The binder covered a patch on a Dabb family protein from a Planctomycetota bacterium, where helices and neighbouring loops present nonpolar side chains among charged ones. The starting design was an 81-residue minibinder that lay against this surface with its first two helices.

Target sequence: MSLEPFHHIVLFRVREGITLERVRRAREALAALVETLPGVRDFTVTENIAKEHDGYKLALISSFEDKRAYDIFARHPESMAVLEEFMSEVAEDHLVVQGSGS

Starting binder sequence: MEELKERVLDLFDEVWPEYRKLQKEDDEATEEDWEEFKKKYKEAMRLVIEDTEESIKKAWKIYKEMYDEAEERLEEVRKRQ

Predicted starting complex, target first:
Amino acid sequence: MSLEPFHHIVLFRVREGITLERVRRAREALAALVETLPGVRDFTVTENIAKEHDGYKLALISSFEDKRAYDIFARHPESMAVLEEFMSEVAEDHLVVQGSGS
Amino acid sequence: MEELKERVLDLFDEVWPEYRKLQKEDDEATEEDWEEFKKKYKEAMRLVIEDTEESIKKAWKIYKEMYDEAEERLEEVRKRQ
Repeated sequence: MSLEPFHHIVLFRVREGITLERVRRAREALAALVETLPGVRDFTVTENIAKEHDGYKLALISSFEDKRAYDIFARHPESMAVLEEFMSEVAEDHLVVQGSGS
Repeated sequence: MEELKERVLDLFDEVWPEYRKLQKEDDEATEEDWEEFKKKYKEAMRLVIEDTEESIKKAWKIYKEMYDEAEERLEEVRKRQ
């Protein structure tokens, strides 16, 4: 049983023409989902303001108490629904970073 | 214990979609009903994460009751349509 925080980060290349309103709706859906999840330490969708971002303009940055809390999030039906909708509508592609550590 | 946990996870997968159906179909359901559902669902999830024999049995009871209630209410709602 891991006692280390578990980090889950997704970088998204955003499709042409995606509005700030669409991004805001996705953030609101994720915030509502997080209210139903135990063990979330941080869960944020943020704009990538780095000068060199290679098209990855948006990031999901999250951390969980441990891997078990992440596993529940990953299995949650609404997590899959919200993220798949977001991926299909907003993201051209994505890159996942995961790891344990404080 | 492993068999019971698998059944609990199956219910975990099924309970949320059932309540989403109620949220869309039941014109008598309130936001308070939805908030109470989310609270119970989260409580049971914490018990699954705890992962002891006793906590898994409690999670099973919570999810089973939630699922059975949702199925009953959906049947009632659909009779009205």

All structures and binding effects described here were computed, and none was measured. Each variant was made from, and compared with, the best design up to that point, called the reference. Changes always refer to binder residues.

## Variant 1

Changing Glu6 to Asp and Ile49 to Leu gave a design expected to be a much stronger binder. Position 6, in helix 1, had no steady target contact in either form. In helix 2, Ile49 had packed against target Pro38, Arg68, Ala69 and Ile72, whereas Leu49 kept only Arg68, including a backbone hydrogen bond. Binder Phe12 gained target Leu37, and binder Tyr41 lost target His76. Leucine suits helices better than isoleucine and may have seated the binder differently, but neither change was tested alone. Both were carried forward.

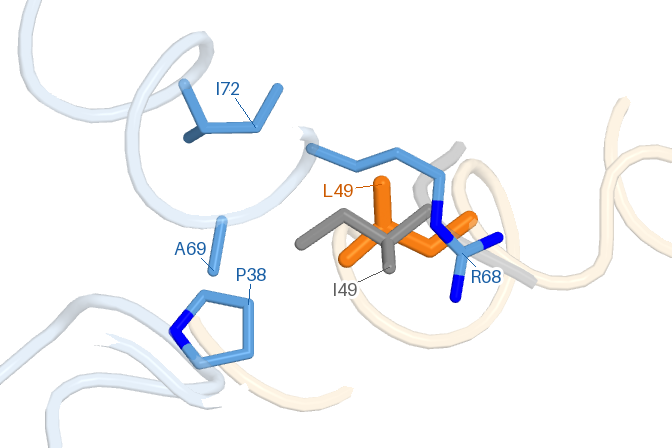
Ile49 to Leu beside target Pro38, Arg68, Ala69 and Ile72, with the old side chain gray, the new one orange and target residues blue. These views use one predicted model apiece and draw its polar contacts as dashes; the description keeps to bonds found in a majority of the models.

## Variant 2

With Asp13 changed to Asn, the design was expected to be a stronger binder. This helix 1 residue gave up its salt bridge to target Arg75 but stayed against target Pro77. Binder Leu9 also left Arg75, while binder Lys42 gained a backbone-to-backbone hydrogen bond with target Thr36. The salt bridge appeared dispensable, perhaps because exposed charge pairs barely repay the cost of displacing water. This variant became the reference.

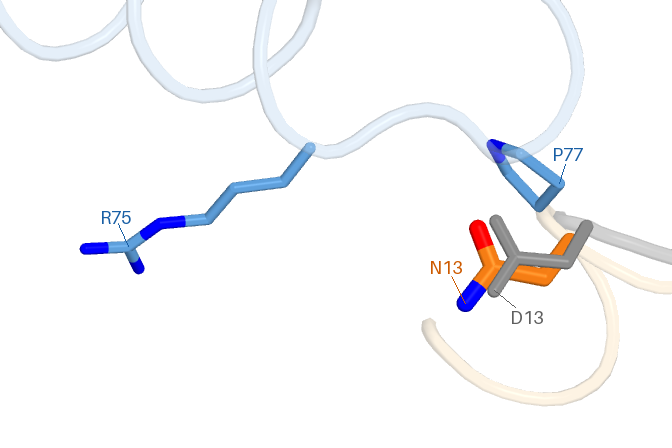
Asp13 to Asn, with target Arg75 and Pro77.

## Variant 3

Lys5 to Phe, Met45 to Leu and Asp51 to Phe together produced what was expected to be a much weaker binder. No reliable binding arrangement emerged, so new contacts could not be read. Of the original residues, only Met45 in helix 2 had steadily touched the target, at Pro38 and Ile72. Lys5 lay in helix 1 and Asp51 in a loop. The changes were dropped.

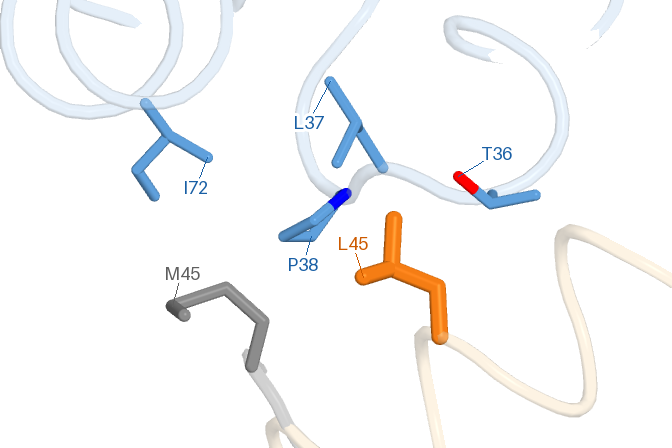
Met45 to Leu, overlaid on the reference pose, with target Thr36, Leu37, Pro38 and Ile72.

## Variant 4

A much weaker binder was also expected from Glu25 to Trp, Arg46 to Thr and Asp51 to Phe. The model could not place this variant with confidence. Arg46, in helix 2, had rested on target Pro38, while Glu25 in helix 1 and Asp51 had no steady partners. The three effects could not be separated, and the reference stood.

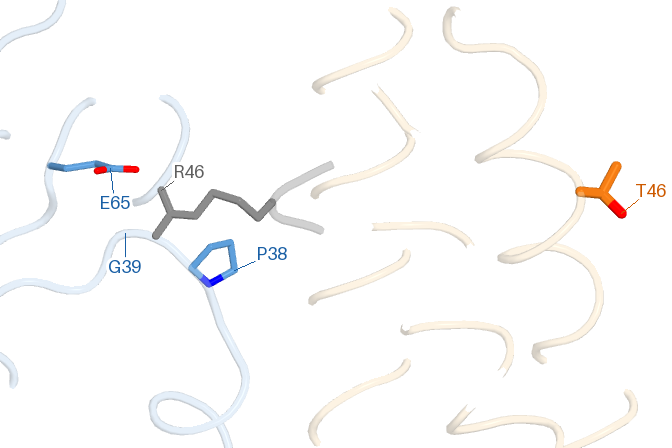
Arg46 to Thr, overlaid on the reference pose, with target Pro38, Gly39 and Glu65.

## Variant 5

The pair Leu9 to Val and Asp51 to Phe was expected to make a much weaker binder. Its placement was uncertain, and since neither original residue had a steady target contact in the reference, lost contacts offered no explanation. Valine's poor helix propensity could have disturbed helix 1, or phenylalanine the loop. Neither was kept.

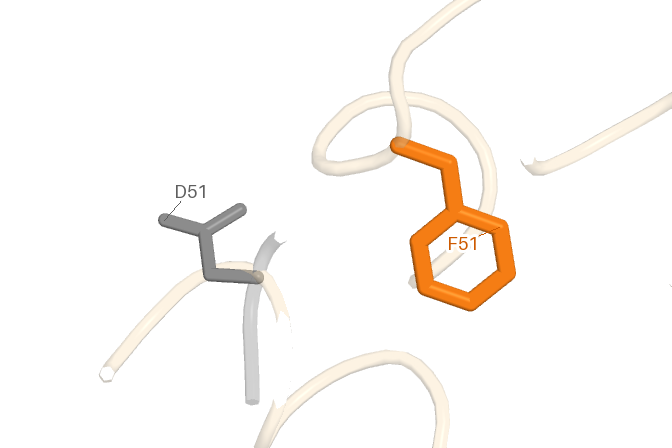
Asp51 to Phe, overlaid on the reference pose, with no target residue close enough to draw.

## Variant 6

Met45 to Leu, made alone, was expected to yield a much weaker binder. Leucine still packed against target Pro38 and Ile72, and binder Leu49 gained target Ala69. However, binder Lys42 lost its hydrogen bonds to the backbone of target Glu35 and Thr36. Flexible, unbranched methionine probably fitted a space that branched leucine could occupy only by shifting its neighbours. Met45 was retained.

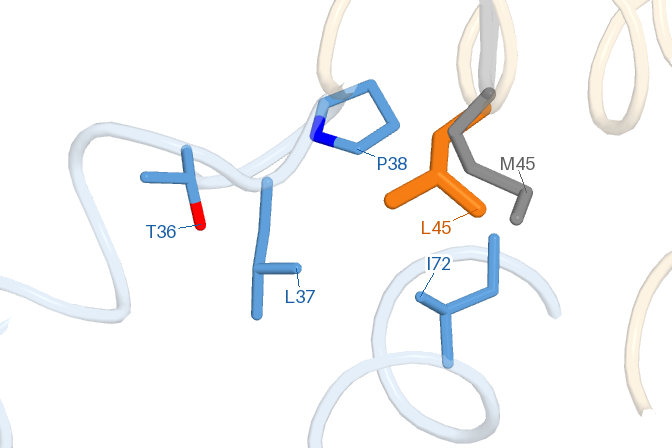
Met45 to Leu, with target Thr36, Leu37, Pro38 and Ile72.

## Variant 7

Combining Lys5 to Phe with Asp51 to Phe gave an expected much weaker binder. Neither site had steadily contacted the target, yet the variant had no dependable docked position. All four variants containing Phe51 behaved this way, which suggested that the loop needed its aspartate or tolerated an aromatic ring poorly, although that change was never isolated. The pair was discarded.

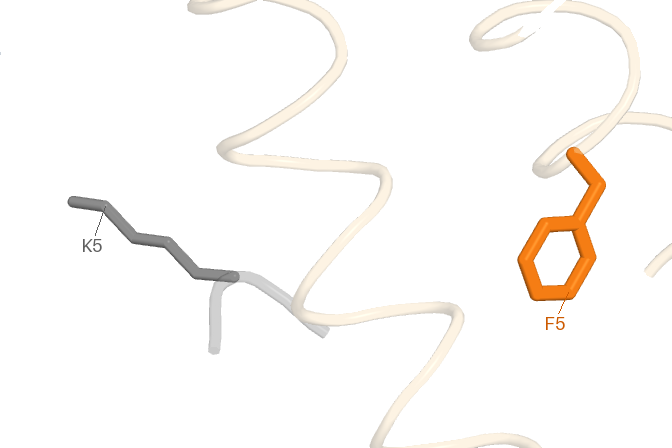
Lys5 to Phe, overlaid on the reference pose, with no target residue near enough to show.

## Variant 8

After Trp34 was changed to Asp, the design was expected to bind about as well as the reference. The helix 2 tryptophan had packed against target Thr36, while the short, charged aspartate made no lasting contact. That packing apparently contributed little. With no gain, Trp34 stayed.

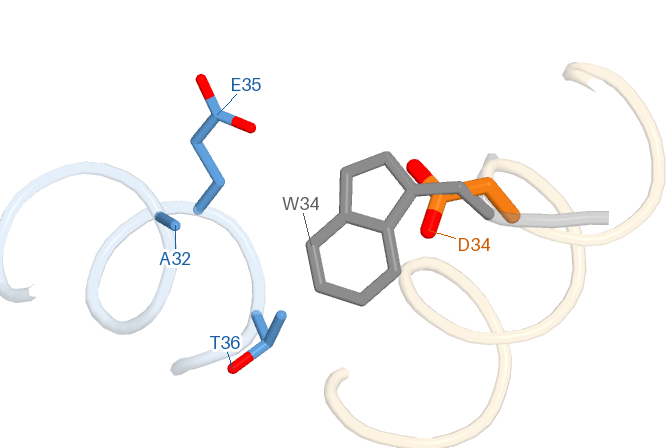
Trp34 to Asp, with target Ala32, Glu35 and Thr36.

## Variant 9

A stronger binder was expected from Pro17 to Ile, Glu31 to Lys and Glu32 to Ala. None of these positions steadily touched the target before or after, so contacts did not explain the gain. Removing a proline from helix 1 may have made it more regular, and replacing two glutamates in helix 2 made the binder less negative near acidic target residues such as Glu35. No single change could be credited, and all three entered the reference.

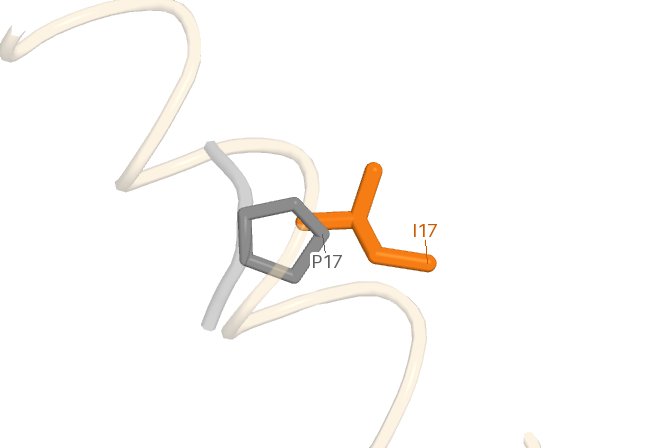
Pro17 to Ile, with no target residue within drawing range.

## Variant 10

The variant carrying Tyr41 to Arg, Lys42 to Val and Met45 to Leu was expected to be a much weaker binder. Its position on the target was unresolved. In the reference, Tyr41 lay against target Thr36, Leu37 and His76 and hydrogen-bonded to the histidine. Lys42 packed along target Thr36, Leu37 and Pro38 and bonded to the backbone of Glu35 and Thr36. The changes thus altered the middle of helix 2's binding face, although Leu45 alone might have accounted for the loss. None was kept.

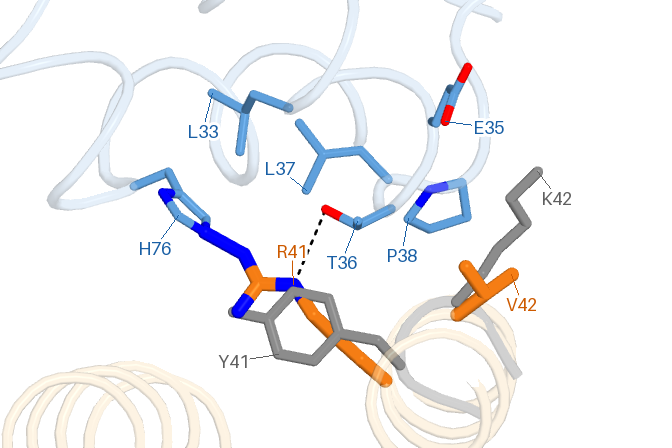
Lys42 to Val and Tyr41 to Arg, with target Leu33, Glu35, Thr36, Leu37, Pro38 and His76.

## Variant 11

Changing Phe12 to Leu, Arg20 to Leu and Leu49 to Arg was expected to leave a much weaker binder. No trustworthy complex was obtained. Phe12 had covered target Leu37, Ile72 and His76, and Arg20 had paired with target Glu78. Leu49, in the current reference, touched target Pro38, Arg68 and Ile72. A smaller residue at 12, or a positive charge beside target Arg68, could each have been costly. The reference was unchanged.

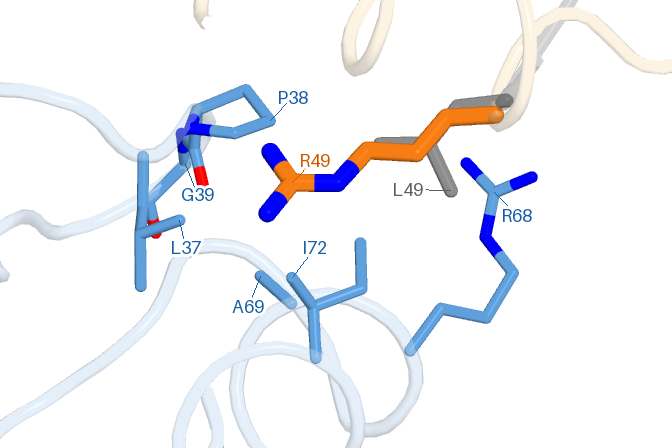
Leu49 to Arg, overlaid on the reference pose, with target Pro38, Arg68, Ala69 and Ile72 among those drawn.

## Variant 12

Met45 to Leu, repeated on the newer reference, was again expected to give a much weaker binder. Leucine kept target Pro38 and Ile72 and added Leu37, but binder Phe12 lost Leu37 and Ile72, and binder Tyr41 lost Leu37. As before, leucine seemed to hold its own contacts at its neighbours' expense, and methionine remained.

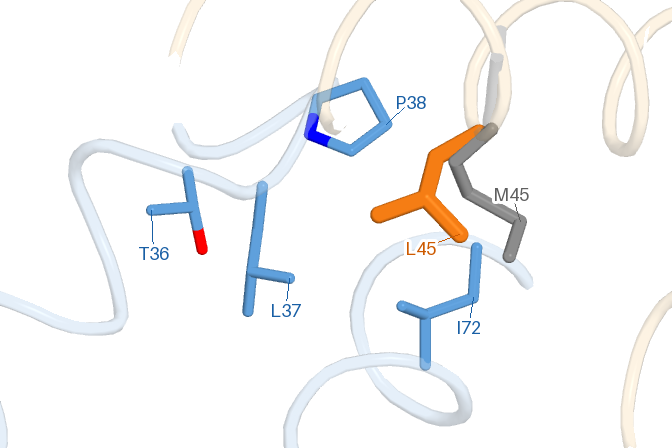
Met45 to Leu, surrounded by target Thr36, Leu37, Pro38 and Ile72.

## Variant 13

Phe37 to Tyr added only a hydroxyl, yet the result was expected to be a much weaker binder. This helix 2 position lost its packing on target Thr36, and binder Phe12 lost target Leu37, Ile72 and His76. New contacts formed between binder Asp10 and target Arg75 (a salt bridge), binder Ile17 and target Pro77, and binder Leu49 and target Ala69, but did not compensate. The polar group may have fitted poorly and shifted the helices. Phe37 was retained.

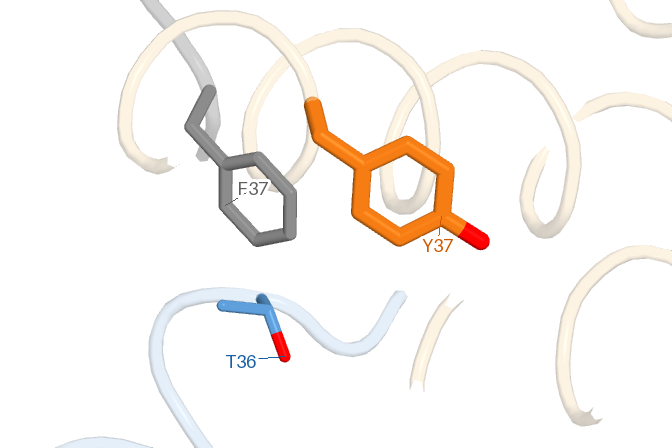
Phe37 to Tyr, with target Thr36.

## Variant 14

With Lys42 to Ile and Leu49 to Glu, a much weaker binder was expected. Ile42 preserved the packing on target Thr36, Leu37 and Pro38 but neither hydrogen bond. Glu49 lost leucine's contacts and brought a negative charge near target Glu65, and binder Tyr41 came away from target Leu37 and His76. Lost bonds and charge repulsion were both plausible causes, and both changes were set aside.

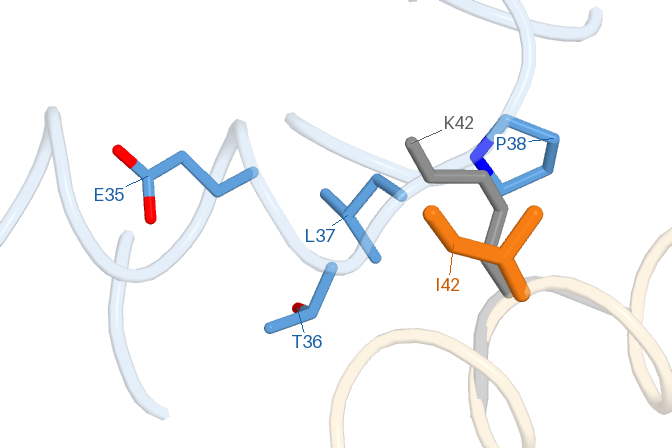
Lys42 to Ile, with target Glu35, Thr36, Leu37 and Pro38.

## Variant 15

Trp34 to Phe, Lys42 to Phe and Met45 to Phe were together expected to make a much weaker binder. The prediction settled on no credible arrangement. Trp34 had touched target Ala32 and Thr36, but its earlier replaceability pointed toward the other two sites. Rigid rings there may have crowded target Pro38, and phenylalanine lacks lysine's hydrogen-bonding tip. The reference stood.

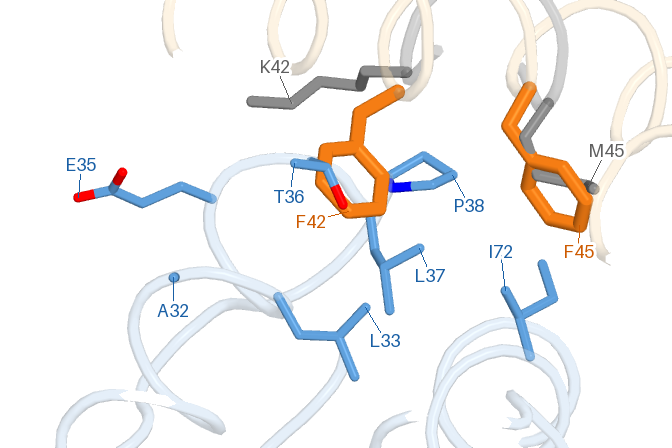
Lys42 to Phe and Met45 to Phe, overlaid on the reference pose, with target Glu35, Thr36, Leu37, Pro38 and Ile72 among those drawn.

## Variant 16

Arg46 to Ile was expected to leave binding essentially unchanged. Isoleucine maintained the packing on target Pro38 without the salt bridge that arginine made to target Glu65 in this reference. Nonpolar contact therefore seemed sufficient here. The change was not adopted.

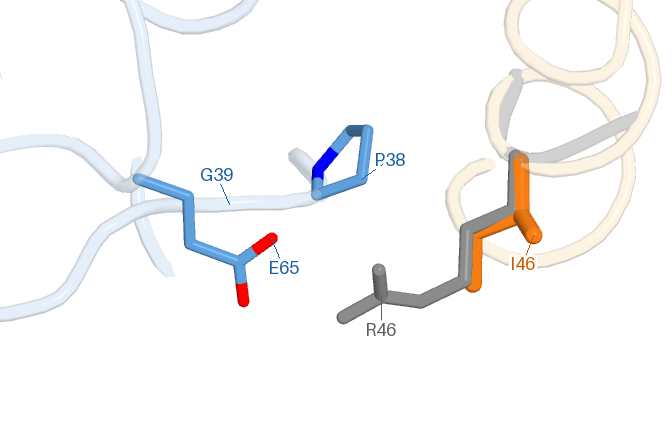
Arg46 to Ile, with target Pro38, Gly39 and Glu65.

## Variant 17

Replacing Arg20 with Tyr gave a binder expected to be neither stronger nor weaker. The salt bridge from helix 1 to target Glu78 disappeared, and tyrosine found no steady partner. This charge pair, too, appeared to add little. Arg20 stayed.

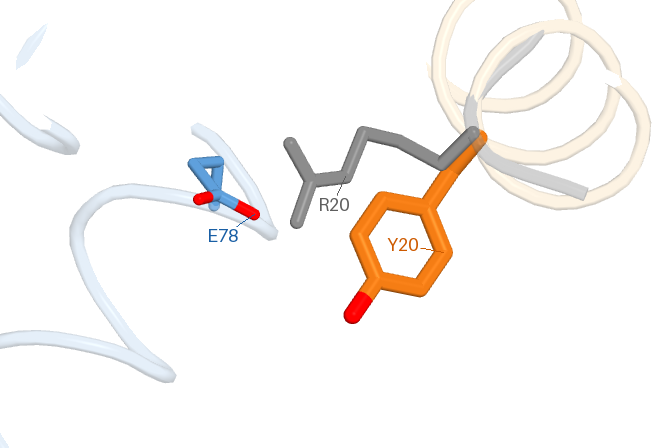
Arg20 to Tyr, with target Glu78.

## Variant 18

Tyr41 to Phe was expected to produce a weaker binder. Without the hydroxyl, the hydrogen bond to target His76 vanished, and the ring left target Leu37 and only grazed Thr36 and His76. Binder Phe12, Trp16 and Trp34 lost target Leu37, Leu33 and Ala32, respectively, while binder Leu9 and Asn13 formed hydrogen bonds with target Arg75. The hydroxyl probably anchored the ring and the packing around it, and Tyr41 was kept.

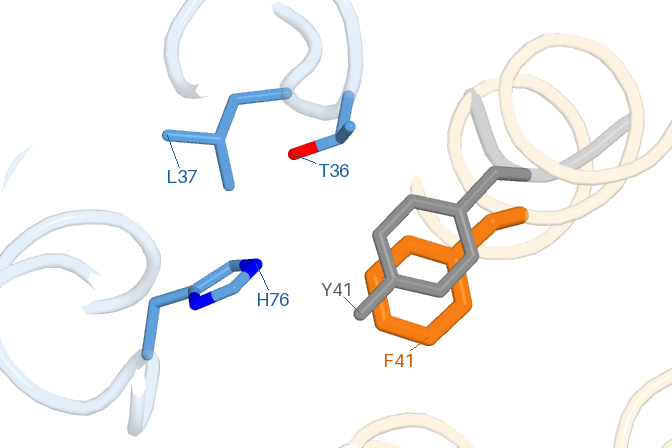
Tyr41 to Phe, with target Thr36, Leu37 and His76.

## The resulting design

The best design was variant 9, which differed from the start by Glu6 to Asp, Asp13 to Asn, Pro17 to Ile, Glu31 to Lys, Glu32 to Ala and Ile49 to Leu. It was expected to be a much stronger binder than the starting design, and its interface was predicted with confidence.

Final binder sequence: MEELKDRVLDLFNEVWIEYRKLQKEDDEATKADWEEFKKKYKEAMRLVLEDTEESIKKAWKIYKEMYDEAEERLEEVRKRQ

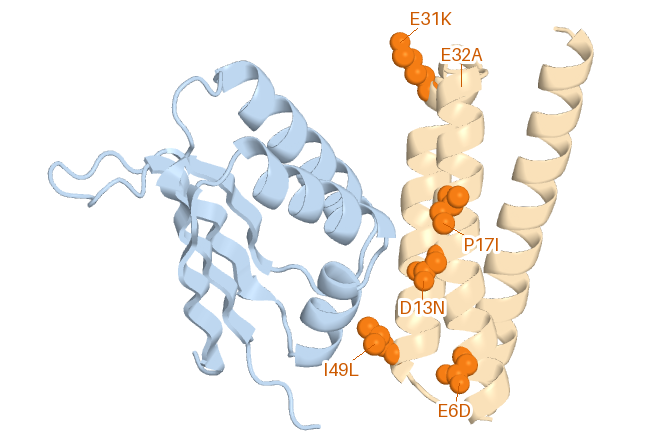
The final complex, with the target pale blue, the binder pale orange and side chains that differ from the start as orange spheres.

## What the target wanted

The predictions favored close, largely nonpolar packing over target Thr36, Leu37, Pro38, Ile72 and His76. On the binder, single changes supported flexible methionine at 45, phenylalanine without a hydroxyl at 37, and tyrosine at 41, whose hydroxyl reached target His76. Contacts and combined changes suggested an aromatic ring at 12, leucine at 49, and a long hydrogen-bond donor at 42 for the target backbone. Binder Trp16 spanned target Leu33, Thr36, His76 and Glu78 but was never varied.

Salt bridges to target Glu65, Arg75 and Glu78 appeared optional. Neutral asparagine was preferred to aspartate at binder position 13, and positions 20, 34 and 46 each tolerated a very different residue. The predictions argued most clearly against leucine at 45 and tyrosine at 37, and also against phenylalanine at 41. Less certainly, since these changes came only in combination, they disfavored a charge at 49, a nonpolar residue at 42 and phenylalanine at loop position 51.